Reshaping a nanobody against a DUF4242 domain protein

Let us begin with the surface our binder covers. The target is a DUF4242 domain-containing protein from a Dehalococcoidia bacterium, and the site is mostly one helix, acidic at one end and largely hydrophobic further along. A neighboring strand, a second helix and the loop after it form the rim.

The target sequence is: MPLYRIRRDVGEISQEDLDAASFRAIVCAPQFPGLKWVRSYWDRFGGRLDCIYEAVNAEQLEEHARVSRIPCDEVSEVTEMLPDTYLHG

The starting nanobody is: QVQLVESGGGSVQPGGSLRLSCVVSGYTIIGFIVGWFRQVPGKGLEWVSGIRVRSGTTYYADSVKGRFTISQDNAKNTVYLQMNSLKPEDTAMYYCAAARFGRYYSDAIGYWGKGTQVTVSS

The predicted pose of the binder on its target:
Amino acid sequence: MPLYRIRRDVGEISQEDLDAASFRAIVCAPQFPGLKWVRSYWDRFGGRLDCIYEAVNAEQLEEHARVSRIPCDEVSEVTEMLPDTYLHG
Amino acid sequence: QVQLVESGGGSVQPGGSLRLSCVVSGYTIIGFIVGWFRQVPGKGLEWVSGIRVRSGTTYYADSVKGRFTISQDNAKNTVYLQMNSLKPEDTAMYYCAAARFGRYYSDAIGYWGKGTQVTVSS
């Protein structure tokens, strides 16, 4: 399953409002087979989320964001790199 | 095991009011975020309103602000959507949805009701 990074410009968002957005994302996800939230990184001072998802394509993630009413400012296919892969020769 | 049952839908004239109920069974709602979504046939799902039950903080889509009010009765394990000044554009199937978060967001589980129809017509 392809891996994607989604940039979400959220500005000054409280933990409570982030939880509400996450609620919408979680309950809408089953409408999109193959879509799986892997993890997110919240840059509080920069007002940005970077969300890592598995999805069949970028269009699926854009539609999920639209239905969930969450920002979707950039979607890029990415490859995960882990130090352990490179440390074992 | 957690179930959500909507009720209170029906037909009403423009300008009228309805109150929807979402009764949650199988778990207390205090740790949940509960919300309402709606769908017009042939259209995508639209988020309407949500409430964080523990804090009572409410959220509204711009299209319903000032007309709809979400509220809770924790003793009855129920969330309500009071819909005032209804317009034909509010005609839709209304669904209750809820999520309870664990220690991590990835542990959260979402639940959906079966929906209740709201029809606003002359």

Residues are numbered sequentially along each chain, not by an antibody scheme. Every structure and outcome I describe is a prediction from a structural model, plausible but untested by experiment.

At the start, the binder's CDR2 faces the target's acidic Glu16, Asp17 and Asp19, while CDR1, CDR3 and the framework gather around its hydrophobic Phe23, Ile26 and Val27. Each trial mutates the best design so far, which I call the parent.

Trial 1. We change binder Ala108 to Val in CDR3, where the alanine rests against target Ile26. Carrying this mutation, the binder is predicted to bind worse than the parent. The variant cannot be placed on the target with confidence, so we have no new contacts to read. Perhaps a branched side chain is too bulky here. We keep the alanine.

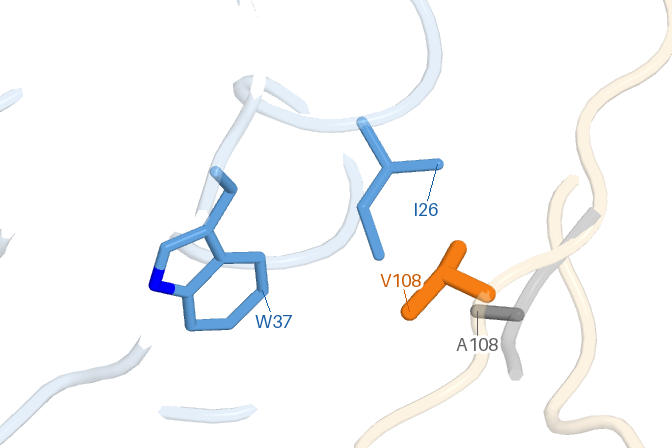
Binder Ala108 to Val, overlaid on the parent's pose, with the old side chain in gray, the new one in orange, and target Ile26 and Trp37 in blue. Each close-up shows one of several predicted models, with close polar atoms joined by dashes; the text follows the consensus of the predictions, so the two can differ.

Trial 2. In CDR2, we change binder Tyr59 to Leu. The tyrosine hydrogen-bonds to target Asp17 and lies against both that residue and Ala20. Toward this target, the variant is a worse predicted binder than the parent. Leucine touches target Glu16 and Asp19 instead, and the interface shifts: binder Leu45 and Trp47 gain contacts, while the losses include the salt bridge from binder Glu46 to target Arg69. The tyrosine's hydrogen bond, which leucine cannot make, probably helps hold the binder in register. Tyr59 stays.

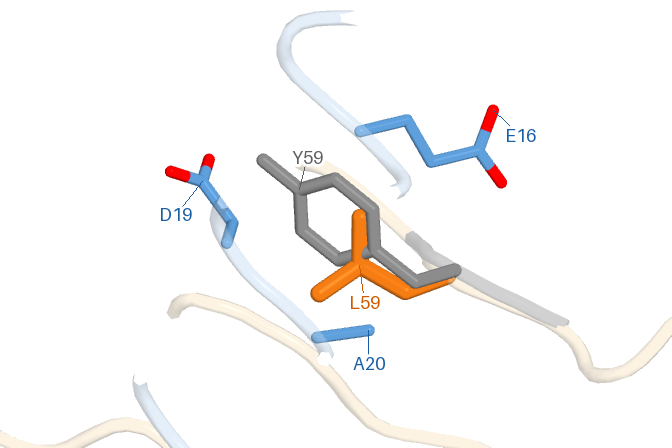
Binder Tyr59 to Leu beside target Glu16, Asp19 and Ala20, with the parent overlaid on the new pose.

Trial 3. In CDR1, we change binder Ile33 to Val. The isoleucine touches target Asp19 and Phe23. The change seems to hurt predicted binding. Valine reaches only Phe23, and binder Ser55, Thr57 and Tyr59 lose their hydrogen bonds to target Glu16 and Asp17. Isoleucine's extra carbon may help seat the helix against CDR2, and we keep it.

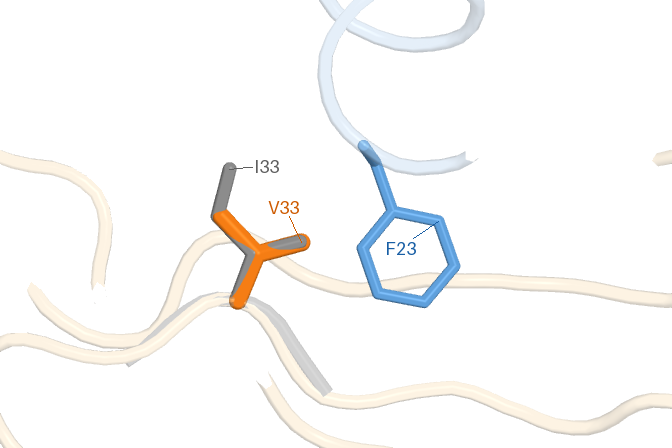
Binder Ile33 to Val beside target Phe23, with the parent overlaid on the new pose.

Trial 4. Three binder mutations come together: Arg52 to Tyr in CDR2, and Arg103 to Tyr and Gly110 to Ala in CDR3. Arg52 lies against target Glu16 and forms a salt bridge with Asp19, Arg103 has no steady contact, and Gly110 grazes target Ile26 and Val27. In this variant, modelled recognition of the target improves over the parent. Tyr52 touches the same two acids and hydrogen-bonds to Asp19, while neither Tyr103 nor Ala110 makes steady contact. Among other shifts, the backbone of binder Leu45 gains a hydrogen bond to target Gln31, and binder Trp112 loses one to the backbone of target Val27. Tyr52 is the tempting explanation, but this trial cannot divide the credit. All three mutations go into the new parent.

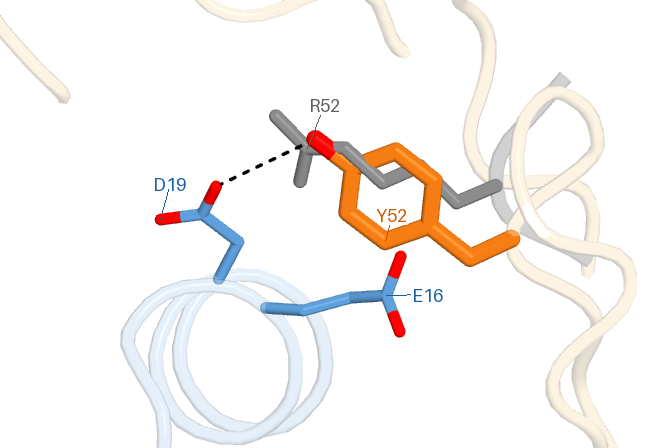
Binder Arg52 to Tyr, with target Glu16 and Asp19.

Trial 5. We change binder Tyr59 to Gly, at the position that meets target Asp17 and Ala20. Given this mutation, the variant is expected to fall far short of the parent in binding. No reliable complex emerges. Glycine offers neither a hydroxyl nor a surface to pack against, so together with the leucine result, this suggests that both matter. The parent stands.

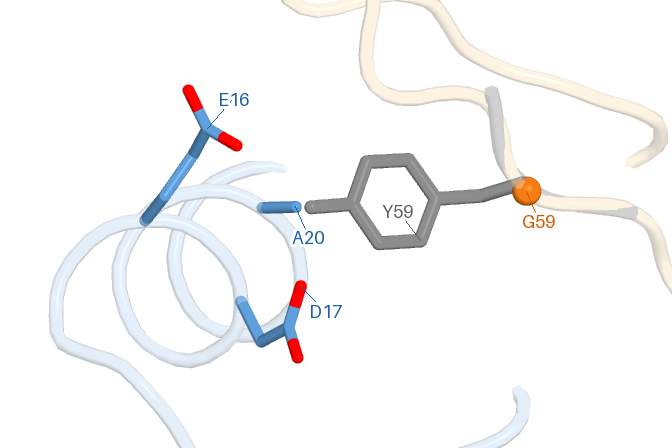
Binder Tyr59 to Gly, overlaid on the parent's pose, with target Glu16, Asp17 and Ala20.

Trial 6. We change binder Ile33 to Gly, Tyr52 to Arg and Phe101 to Thr. On the target, Ile33 touches Asp19 and Phe23, Tyr52 meets Glu16 and Asp19, and Phe101, from CDR3, covers Asp19, Ser22, Phe23 and Ile26. Carrying these mutations, the binder is predicted to bind far worse than the parent. Its position on the target is uncertain. Losing packing in all three loops at once is a plausible cause, though we cannot single out one mutation. None is kept.

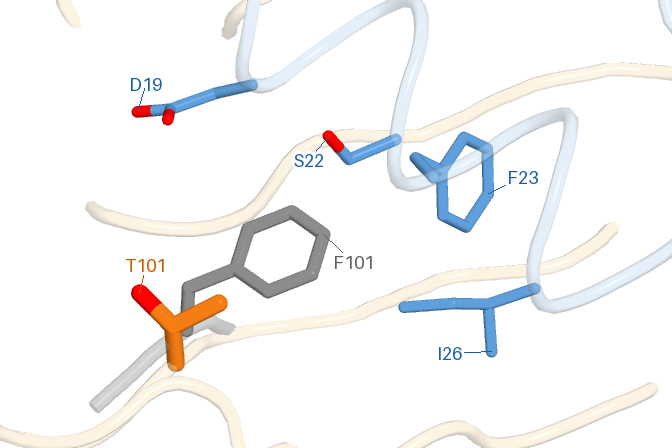
Binder Phe101 to Thr, overlaid on the parent's pose, with target Asp19, Ser22, Phe23 and Ile26.

Trial 7. At the base of CDR3, we change binder Ala98 to Lys. The alanine only brushes target Phe23. For this target, the variant is computed to be a far worse binder than the parent. It finds no convincing binding arrangement. A long, charged side chain may have no room here, or may disturb the loop's foundation. Ala98 stays.

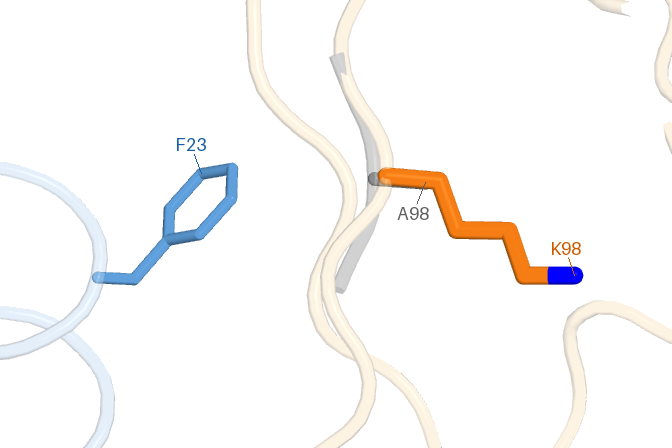
Binder Ala98 to Lys, overlaid on the parent's pose, with target Phe23.

Trial 8. We change binder Thr57 to Asn, Ala99 to Tyr and Phe101 to Tyr. Thr57, in CDR2, hydrogen-bonds to target Glu16, while in CDR3, Ala99 touches target Phe23 and Phe101 lies along the same helix. The combination seems to hurt predicted binding badly. We get no trustworthy pose. Two tyrosines close together might crowd the helix, but the asparagine could also contribute. The parent is unchanged.

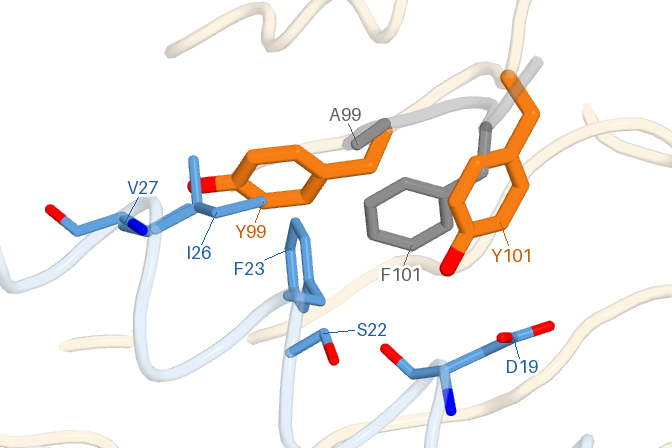
Binder Phe101 to Tyr and Ala99 to Tyr, overlaid on the parent's pose, with target Asp19, Ser22, Phe23, Ile26 and Val27.

Trial 9. We change binder Phe101 to Pro, replacing the ring that covers target Asp19, Ser22, Phe23 and Ile26. In this variant, predicted recognition of the target is greatly improved over the parent. Yet proline touches only Asp19, and binder Tyr105 loses its hydrogen bonds to target Gln15 and Asp19. The contacts do not explain the gain. Proline restricts the backbone, so it may favor a CDR3 shape that suits the site. This becomes the parent.

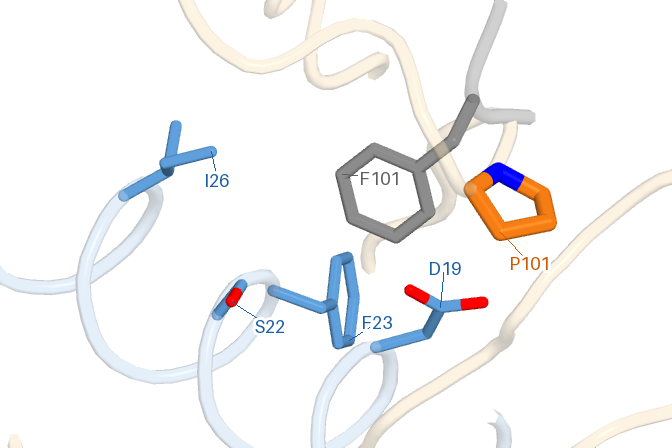
Binder Phe101 to Pro, with target Asp19, Ser22, Phe23 and Ile26.

Trial 10. We change binder Ala99 to Met, where the alanine touches target Phe23. Given this mutation, the variant is expected to surpass the parent in binding. Methionine keeps that contact and also reaches target Ile26. Its flexible, nonpolar chain probably molds to hydrophobic surface that binder Phe101 once covered. We carry Met99 forward.

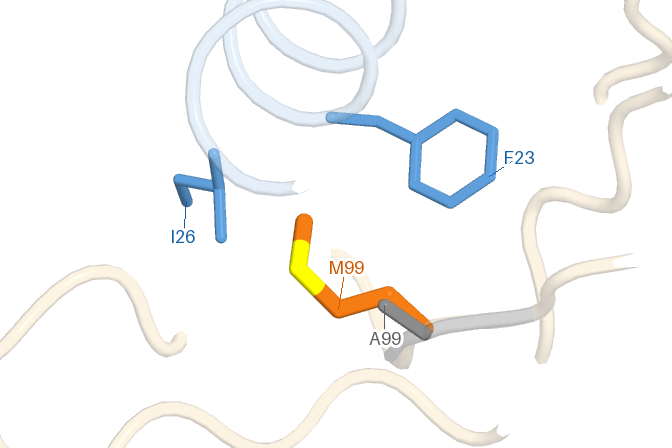
Binder Ala99 to Met, with target Phe23 and Ile26.

Trial 11. We change binder Ile33 to Glu, Tyr59 to Arg and Ala98 to Tyr. Ile33 sits against target Asp19 and Phe23, Tyr59 meets target Asp17 and Ala20, and Ala98 grazes target Phe23. Carrying all three, the binder is modelled as binding far worse than the parent. It has no dependable placement. A glutamate next to target Asp19 could be repelled, and a tyrosine could crowd the base of CDR3, but we cannot separate the effects. We keep none of them.

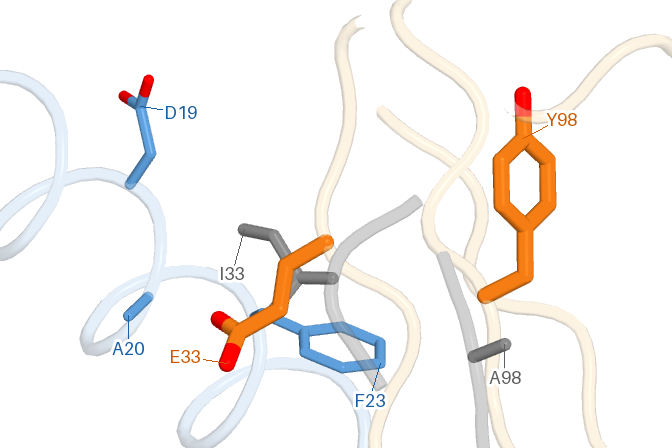
Binder Ile33 to Glu and Ala98 to Tyr, with target Asp19, Ala20 and Phe23.

Trial 12. We change binder Tyr52 to Arg, the starting residue, this time alone. The tyrosine lies against target Glu16 and Asp19 and hydrogen-bonds to the latter. Against this target, the variant is a far worse predicted binder than the parent. The complex is too uncertain to inspect. Arginine looks like the natural partner for two acids, but in this parent a rigid ring with a hydroxyl apparently fits better. That supports a role for Tyr52 in trial 4, although CDR3 has changed since. Tyr52 stays.

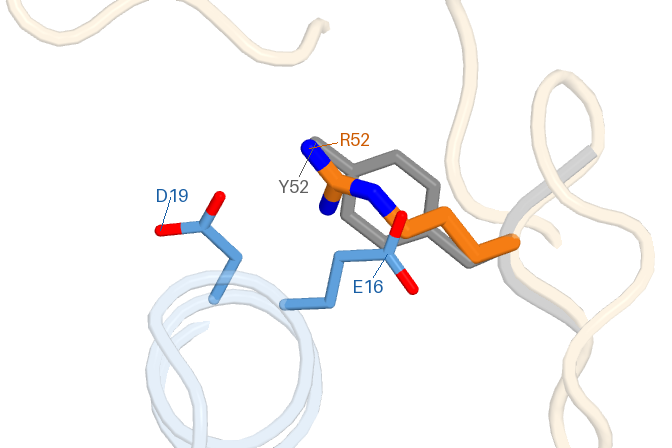
Binder Tyr52 to Arg, overlaid on the parent's pose, with target Glu16 and Asp19.

Trial 13. We change binder Tyr59 to Arg, Ala98 to Ser and Tyr104 to Trp. Tyr59 meets target Asp17 and Ala20, and Ala98 skims target Phe23. In this parent, Tyr104 of CDR3 hydrogen-bonds to target Asp19 and rests against it, Ser22, Ile26 and Trp37. These changes seem to hurt predicted binding greatly. Arg59 forms a salt bridge with Asp17 but leaves Ala20, Ser98 still only skims Phe23, and Trp104 adds Phe23 but lacks the hydrogen bond. Binder Ala61 also leaves target Arg69. Losing either tyrosine's fit could be responsible, though nothing is isolated here. The parent stands.

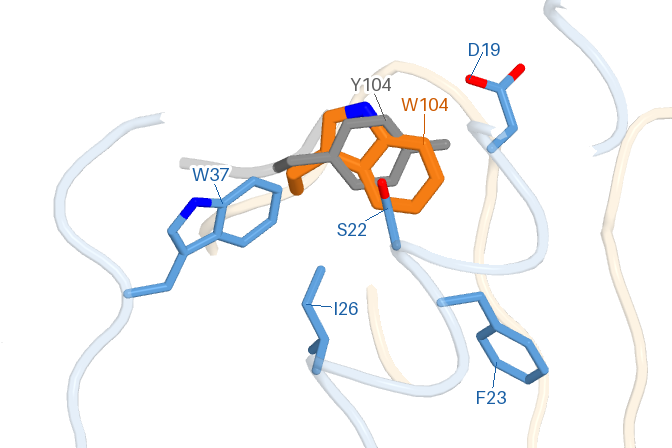
Binder Tyr104 to Trp, with target Asp19, Ser22, Phe23, Ile26 and Trp37.

Trial 14. At the end of CDR1, we change binder Gly35 to Asp. The glycine makes only glancing contact with target Phe23. In this variant, computed recognition of the target is far poorer than in the parent. Aspartate presses against Phe23, and binder Phe37 loses contact with target Phe23, Arg24 and Cys28. We have probably buried a charge in a hydrophobic patch and pried the framework away. Gly35 stays.

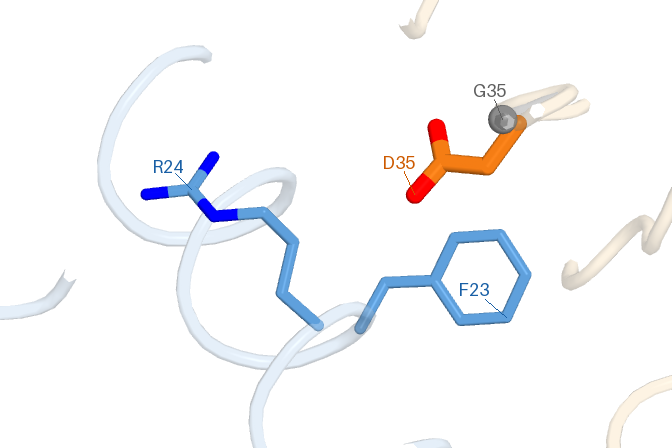
Binder Gly35 to Asp, with target Phe23 and Arg24.

Trial 15. We change binder Tyr52 to Ser, again opposite target Glu16 and Asp19. Given this mutation, the variant is expected to fall short of the parent in binding. Serine still touches Glu16 but loses Asp19 altogether. It has a hydroxyl, but presumably lacks the reach to use it there. We keep the tyrosine.

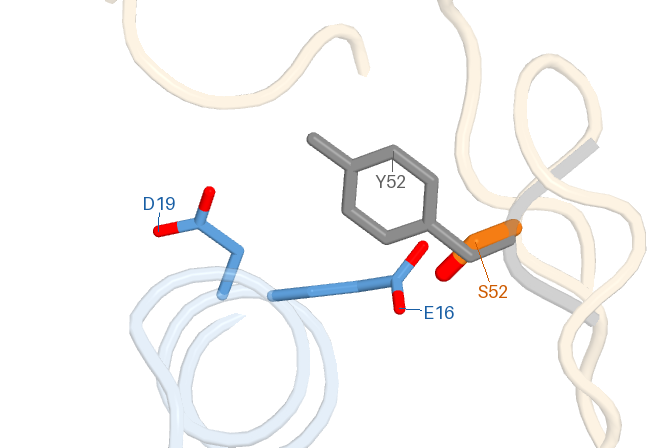
Binder Tyr52 to Ser, with target Glu16 and Asp19.

Trial 16. We change binder Met99 to Trp, where methionine covers target Phe23 and Ile26. Carrying tryptophan, the binder is predicted to bind worse than the parent. The new ring keeps both contacts and adds target Asp19 and Ser22, while binder Ala61 loses target Arg69. Touching more need not mean fitting better, and a rigid ring may nudge the binder out of place. Met99 stays.

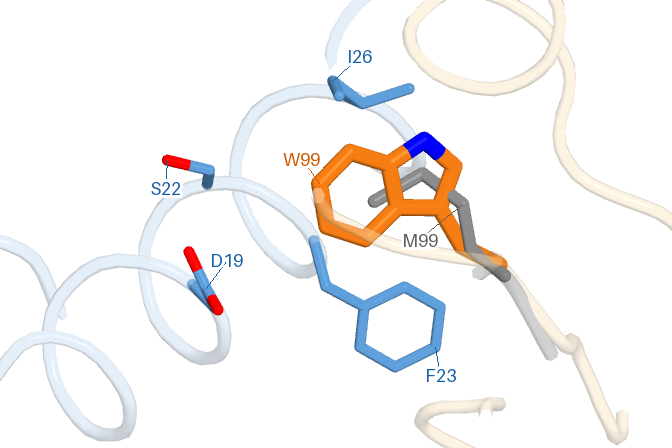
Binder Met99 to Trp, with target Asp19, Ser22, Phe23 and Ile26.

Trial 17. We change binder Met99 to Tyr, at the same contact with target Phe23 and Ile26. Toward this target, the variant is modelled as a far worse binder than the parent. Tyrosine touches the same residues, so the contacts alone offer no explanation. Nor does size, since the larger tryptophan costs less. Tyrosine may combine an unyielding ring with a hydroxyl poorly suited to these nonpolar surroundings. We keep methionine.

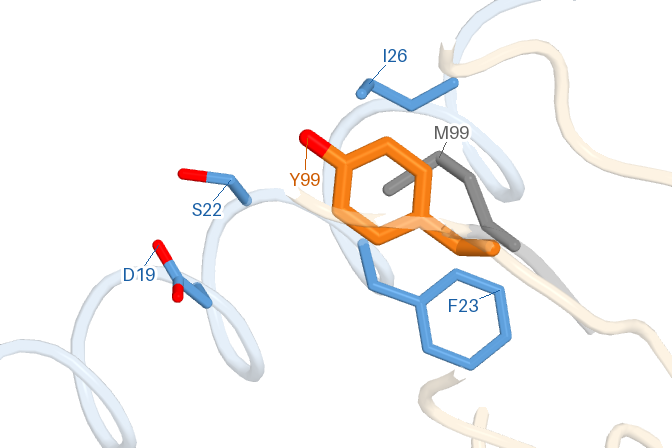
Binder Met99 to Tyr, with target Asp19, Ser22, Phe23 and Ile26.

The best design overall is the one from trial 10, predicted to bind far better than the start, with a confidently modelled interface. It carries Arg52 to Tyr, Ala99 to Met, Phe101 to Pro, Arg103 to Tyr and Gly110 to Ala.

Its sequence is: QVQLVESGGGSVQPGGSLRLSCVVSGYTIIGFIVGWFRQVPGKGLEWVSGIYVRSGTTYYADSVKGRFTISQDNAKNTVYLQMNSLKPEDTAMYYCAAMRPGYYYSDAIAYWGKGTQVTVSS

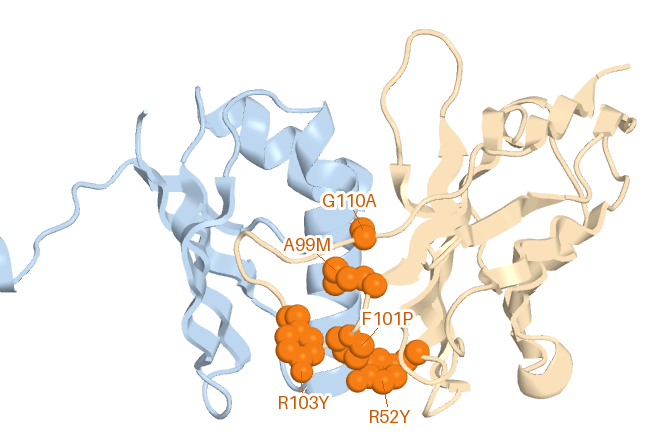
The whole final complex, with the target in pale blue, the binder in pale orange, and side chains that differ from the start as orange spheres.

So what does this target want? Over its Phe23, Ile26 and Val27, the predictions favor a nonpolar cover made from binder Ile33, Phe37, Ala97, Trp112 and a flexible Met99, with proline nearby at 101. At the target's acidic end, they favor neutral hydrogen-bond donors: binder Tyr52 and Tyr104 for Asp19, Tyr59 for Asp17, and Ser55 and Thr57 for Glu16. At the rim, binder Glu46, Trp47 and Ala61 meet target Arg69, although no trial mutates them.

In the binder, the predictions argue against shortening the side chains at 33, 52 or 59, putting aspartate at 35 or lysine at 98, and placing tyrosine or tryptophan at 99. They also prefer alanine to valine at 108, at least in the starting design. And opposite the target's acids, they favor a tyrosine at 52 that both packs and hydrogen-bonds over an arginine of complementary charge.